Client: The target is YafY, a predicted DNA-binding transcriptional regulator from Gammaproteobacteria.

Target sequence: MRVLSLLELLQSNNQLSGSELASHLGVDKRTVRRYIRVLEDLGIPVTSEHGCSGGYMLVAGYKLPPMMFTNEETLALSLGLLAAKNLRLADTEAAISGVQAKLERVMPAKLKSRARAIAGNINIMLPVAAADTPRQHLEPLLNAIEQQYSVIISYAANQQPPITRQVDPYGLLFRQGRWYMSGYCHLRQELRTFRLDRLHHVEPLTDSFIRPADFNSAEHFQHSLNNMAGNMDVQVLLHTDQRTAAEVLGAMAGMLKPQNGGLLLNSRTDSSDCFALWLSQLPFDFSIIQPPELKQALKRHADKLMQFAGN

Starting minibinder: MRIKKIKTLEEAEEYAKRESDKLDLEYLGEKGNTWYYDFATFYYNPKSKVLFIGVNQEPLTKEDLQ

Backbone model:
């Protein structure tokens, strides 16, 4: 639309004459004046200077064009801003409030009332309270991930003093109220995950790296957690009480669920042979519910013992 | 729960620290031969020389250890 083209010209230039605008738009000056009146009717502040070179300009300080949102878009934006507050990134609250104020200035009265009602009447509670994370670390890491350059970080793991290391950052993850960065750690020569709230310093390097295609921080975290526990689901009914089970399992006995006939052990393993050997040493009876591989491993162990006993 | 044979308590503690460090798990404390992290718990039985490794899909907190 030619009226929007006029607005773009005024946004890009300090001042343009009616003749210059007419020439750029391919219209006469009468049409330019009509377009200026349309902009003014839309609430866009245009001024003119009189004189030998007279011209049109946007009022000083007006830089953001009017934006029109549907009711659904307004709800989405308002909920998004409310959610952003709950991420607890340090030094972002003023920016979020500023965006809310800017959006409210351009909204019709009905939309403005709805946005205020959302901000005042909807509360978002995360499963784990978000910890404050300095914004100063998030942005350098985002840039390094995007531009694929290495960083030097000063990082204090698990109540240890900070240690400096070079990392090739692959991605970020927000989980359970905390920000994490996963990347290749040159000190350990392996992939590692770093909590952003434990970073003391992040410095970009000029060294570049190639980020693995399709890297996903959430998948990496879940895969690493599953590898710690093993891949094979196991269910065993232990024919015992809680007290006797605790003599064998210690604190892990708290993971057992009471069930008809004893205590249900829901677990995972990466070795059915190792798990079966452990089961064979229990001082109480048990029943393997699943998997068949565990039953087979126990049977192999029993057959081996029968061979030793009977030749 | 993962089961691993480990000869000594010291080796079991070092194994727990090493595995937890890969994900920077939050250390919550210990009681006896049990080490608690937010997403993992490790228990060593010195009689059987077995380390038990439990993974929590929802993280533990210090309040959960009271």

Consultant: All structures and binding effects discussed here are computed predictions, not measurements.

Client: What does the binder mutation K22N do to the interaction?

Consultant: Nothing notable; the predicted interaction holds. K22, in the first helix, only grazes target E190, R192 and T193. Asparagine adds a hydrogen bond between its backbone and that of T193, to no evident benefit. The start remains the working design.

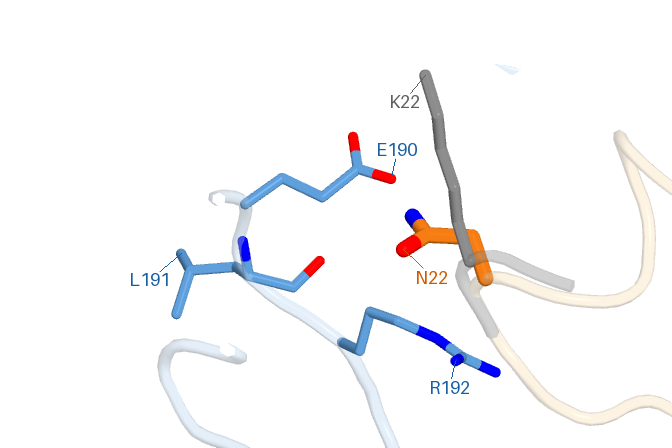
K22N near target E190, L191 and R192, with the old side chain gray, the new one orange and target residues blue. The close-ups each come from a single predicted structure, whose polar contacts are dashed; the description keeps to bonds found in a majority of the models.

Client: Where does Y43F land relative to the working design?

Consultant: On par in the predictions, so it is not kept. Either ring on this strand rests against target L249 and G250, and phenylalanine also reaches M252. The hydroxyl seems dispensable.

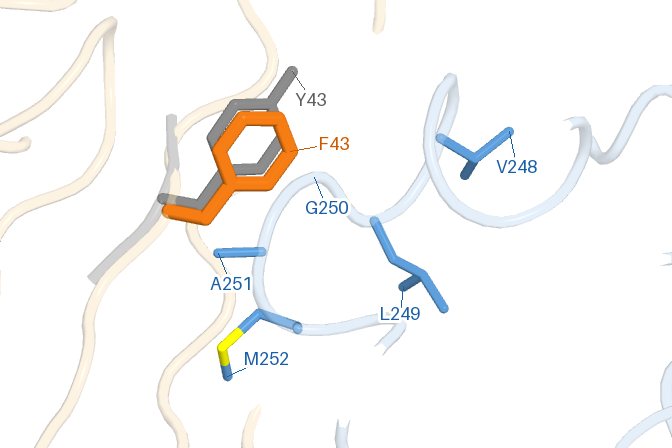
Y43F beside target L249, G250 and M252.

Client: Does R2K/K5Y improve binding?

Consultant: Yes, predicted binding improves, and this becomes the working design. Both mutations lie on the first strand. K5 has no steady contact, whereas tyrosine lies against target C274, L277 and W278 and hydrogen-bonds to Q281 and the W278 backbone. Binder K2 keeps the salt bridge to target D270 but drops a hydrogen bond to N227. The new ring plausibly explains the gain, though neither mutation is tested alone.

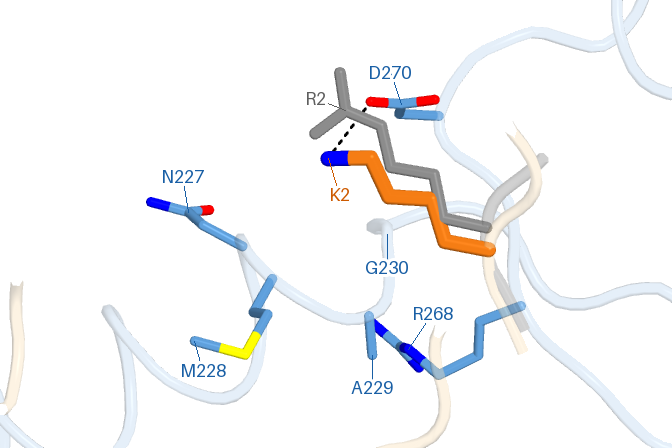
R2K beside target N227, A229 and D270.

Client: Is M1N/L25Y harmful or helpful?

Consultant: Very harmful, apparently: the modelled variant has no reliable bound arrangement. Binder M1 nestles among target L249, M252, M255, L265 and W278, while binder loop residue L25 touches target M228. Short, polar asparagine would suit that greasy pocket poorly, but L25Y may share the blame.

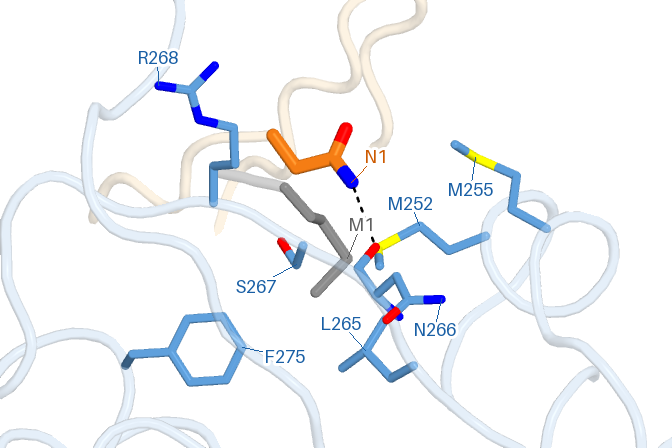
M1N with target M252, M255, L265 and F275.

Client: Is Y5E/Y43F likely to make the binder stickier?

Consultant: No, it is expected to be less sticky. Glutamate merely brushes target C274, giving up the tyrosine's packing and hydrogen bonds. F43 keeps its neighbours, and Y43F alone is neutral in the starting design, so Y5E is the likelier cause.

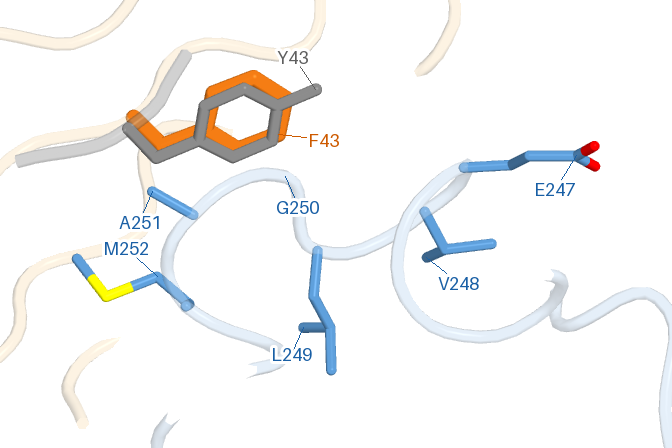
Y43F near target V248, L249, G250 and M252.

Client: Could you tell me whether Y5R/E14K is likely to hurt the interaction?

Consultant: Yes, the prediction is that it hurts. Arginine retains only the packing against target L277, and binder helix position 14 has no steady contact either way. With both charges faring poorly at position 5, I infer that this patch prefers a ring, although E14K could act indirectly.

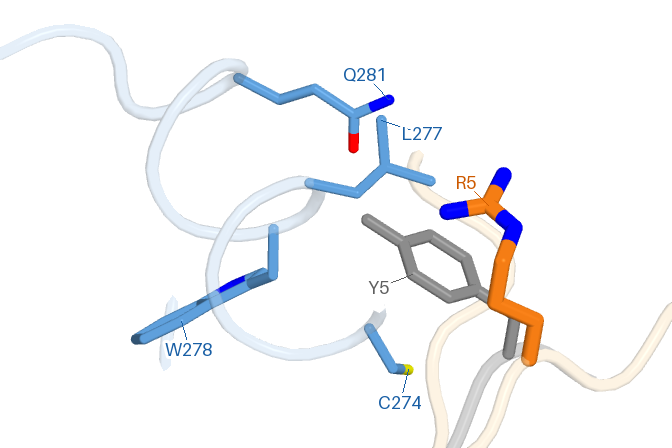
Y5R beside target C274, L277, W278 and Q281.

Client: Say what L25F/N56H does to the interaction.

Consultant: Little; computed binding holds, and the working design stays. Phenylalanine keeps the backbone hydrogen bond to target N158 and extends its packing from M228 to L225. Binder loop position 56 has no lasting partner before or after. The larger ring appears merely tolerated.

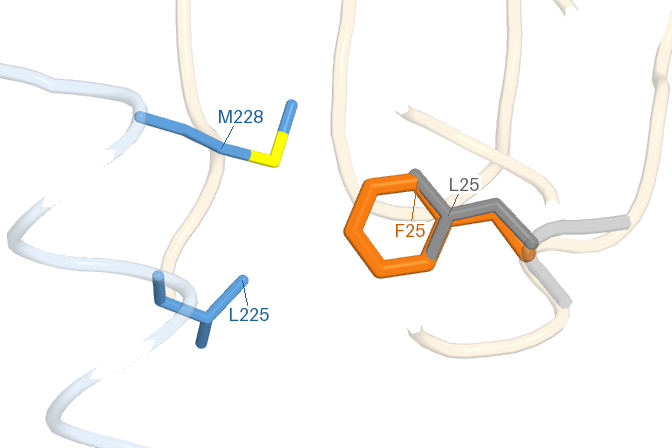
L25F beside target L225 and M228.

Client: Where does the W35L variant land?

Consultant: Level with the working design in predicted binding, so it is left out. Neither side chain on this third strand steadily meets the target, which probably explains the indifference.

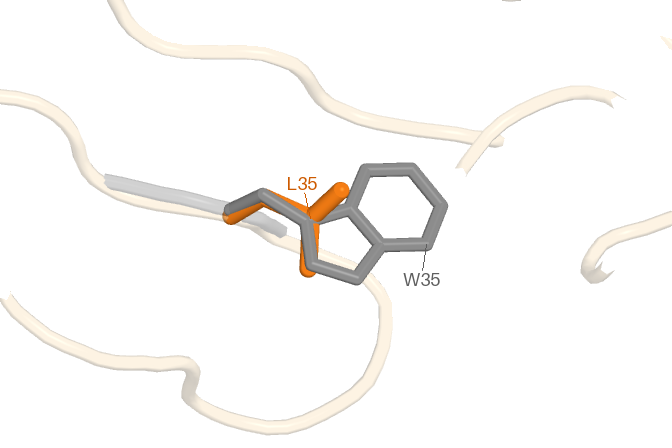
W35L, with no target residue close enough to draw.

Client: Does K2Y improve binding?

Consultant: No, it makes predicted binding far worse. Tyrosine touches more of the target, adding M228, G230 and T269, but trades the D270 salt bridge for a hydrogen bond. Binder M1 also loses target W278, and binder D21 its salt bridge to target R188. The ring may unsettle the fit, though the contacts do not fully explain so large a drop.

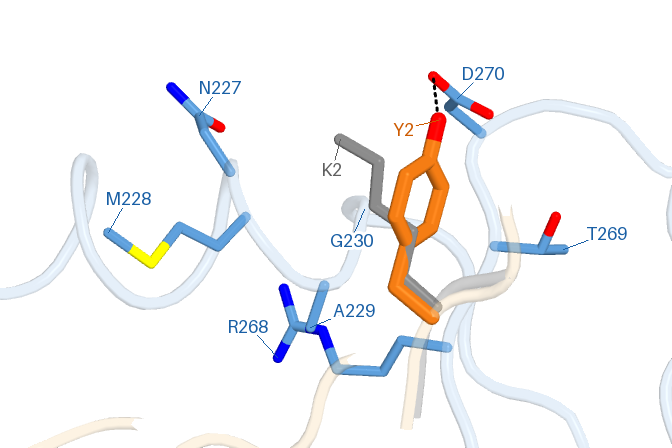
K2Y among target M228, A229, G230, T269 and D270.

Client: Is D24H/Q57N harmful or helpful?

Consultant: Neither, according to the predictions, so neither loop mutation is kept. Binder D24 hydrogen-bonds to target Y155 and pairs with R198; histidine instead settles against target Y180, T193 and R195. Shortening binder Q57 loses hydrogen bonds to target R175 and Q222. Gains and losses may cancel.

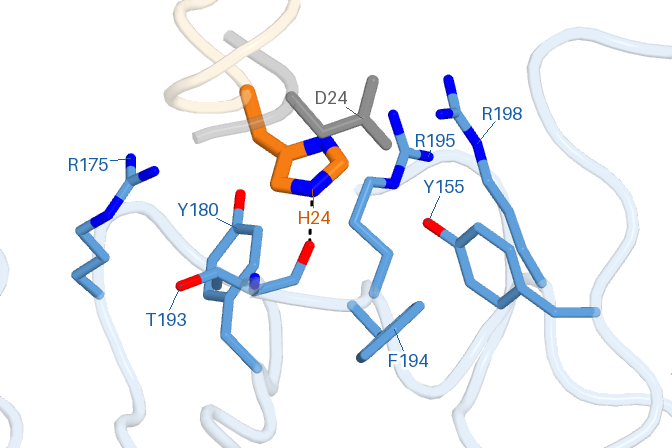
D24H among target Y155, Y180, T193, R195 and R198.

Client: Is Y43F alone likely to make the current working design stickier?

Consultant: No, modelled binding is about unchanged, and Y43 stays. Both rings contact target L249, G250 and M252. This strengthens the case that glutamate causes the Y5E/Y43F setback.

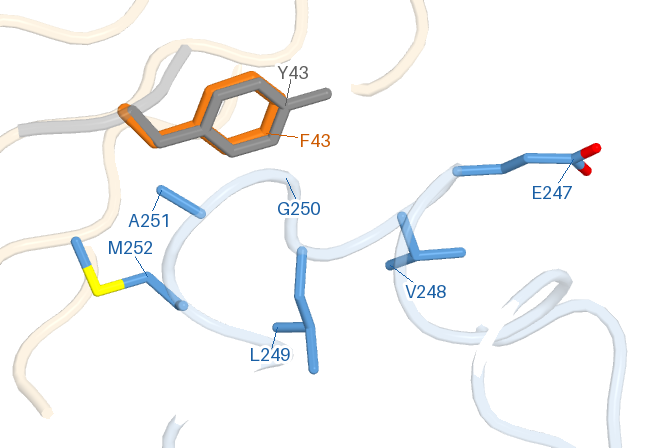
Y43F alongside target residues E247 through M252.

Client: Could you let me know whether L23Y is likely to hurt?

Consultant: No, it is actually predicted to help, and it joins the working design. Leucine, in the first helix, contacts target F221, S224 and L225; tyrosine meets M228 instead. Binder M1 gains backbone hydrogen bonds to target R268 and T269, and binder K2 bonds to the target's M228 backbone while losing its D270 salt bridge. The benefit may come from this reseating of the binder's N-terminus, and that bridge appears dispensable.

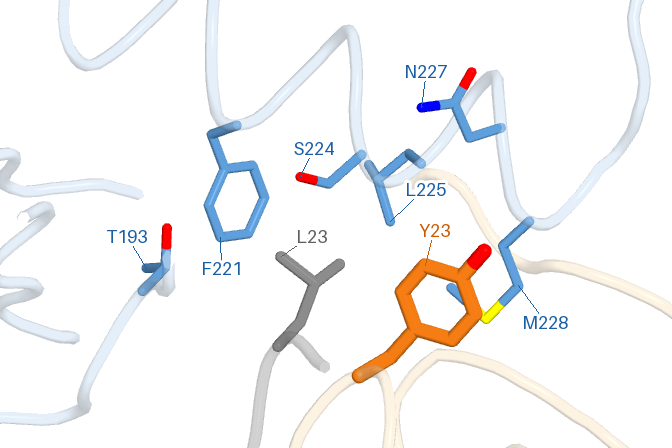
L23Y near target F221, S224, L225 and M228.

Client: What does K2R/D24G do to the interaction?

Consultant: Nothing notable in the predictions, so the working design stands. Arginine restores the salt bridge to target D270. Glycine gives up target Y155 and R198 but makes a backbone hydrogen bond with T193. The effects could offset each other or both be small.

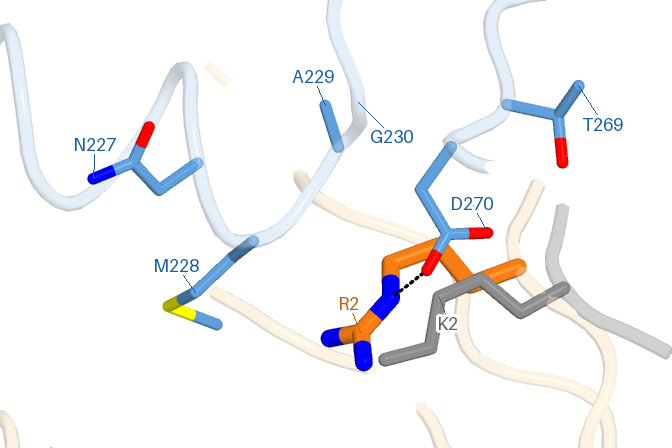
K2R beside target M228, A229 and D270.

Client: Where does D24G/Q57E land relative to the working design?

Consultant: Below it in predicted binding. Glycine again loses target Y155 and R198, now without the T193 bond, and glutamate loses the hydrogen bonds to target R175 and Q222. Both positions shed their contacts in neutral variants too, so the cause may be the new charge or the lack of compensating contacts.

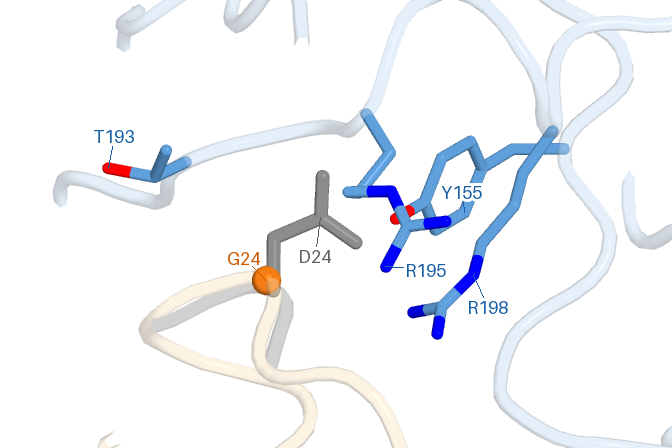
D24G near target Y155, T193, R195 and R198, with the old binder laid onto the new pose.

Client: Which design is best overall?

Consultant: The one carrying R2K/K5Y/L23Y, with a confidently modelled interface and far better predicted binding than the start.

Final sequence: MKIKYIKTLEEAEEYAKRESDKYDLEYLGEKGNTWYYDFATFYYNPKSKVLFIGVNQEPLTKEDLQ

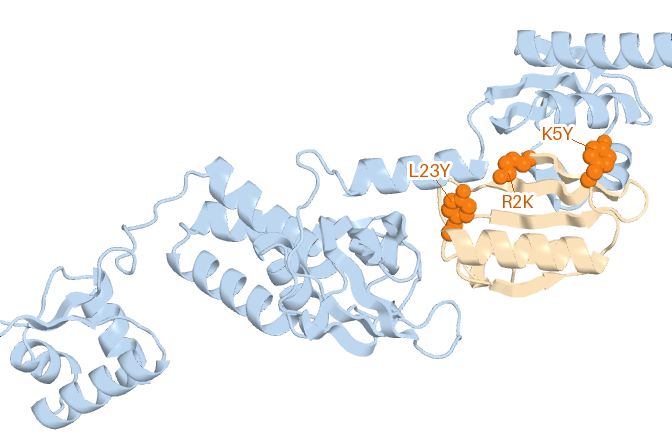
The final complex, with the target pale blue, the binder pale orange and side chains that differ from the start as orange spheres.

Client: What does this target want from a binder?

Consultant: The predictions favor hydrophobic packing around target M252, F275 and W278, supplied by binder M1, I3 and F52, with tyrosine at 5 adding both a ring and hydrogen bonds. They favor tyrosine at 23 against target M228, and lysine or arginine at 2 near target D270. Binder E26 and D38 pair with target R178 and R195, though these acids, like I3 and F52, go untested.

On the binder, position 43 accepts tyrosine or phenylalanine, and 22, 35 and 56 tolerate the mutations tried. The predictions argue against charge at 5, tyrosine at 2, and the pairs M1N/L25Y and D24G/Q57E.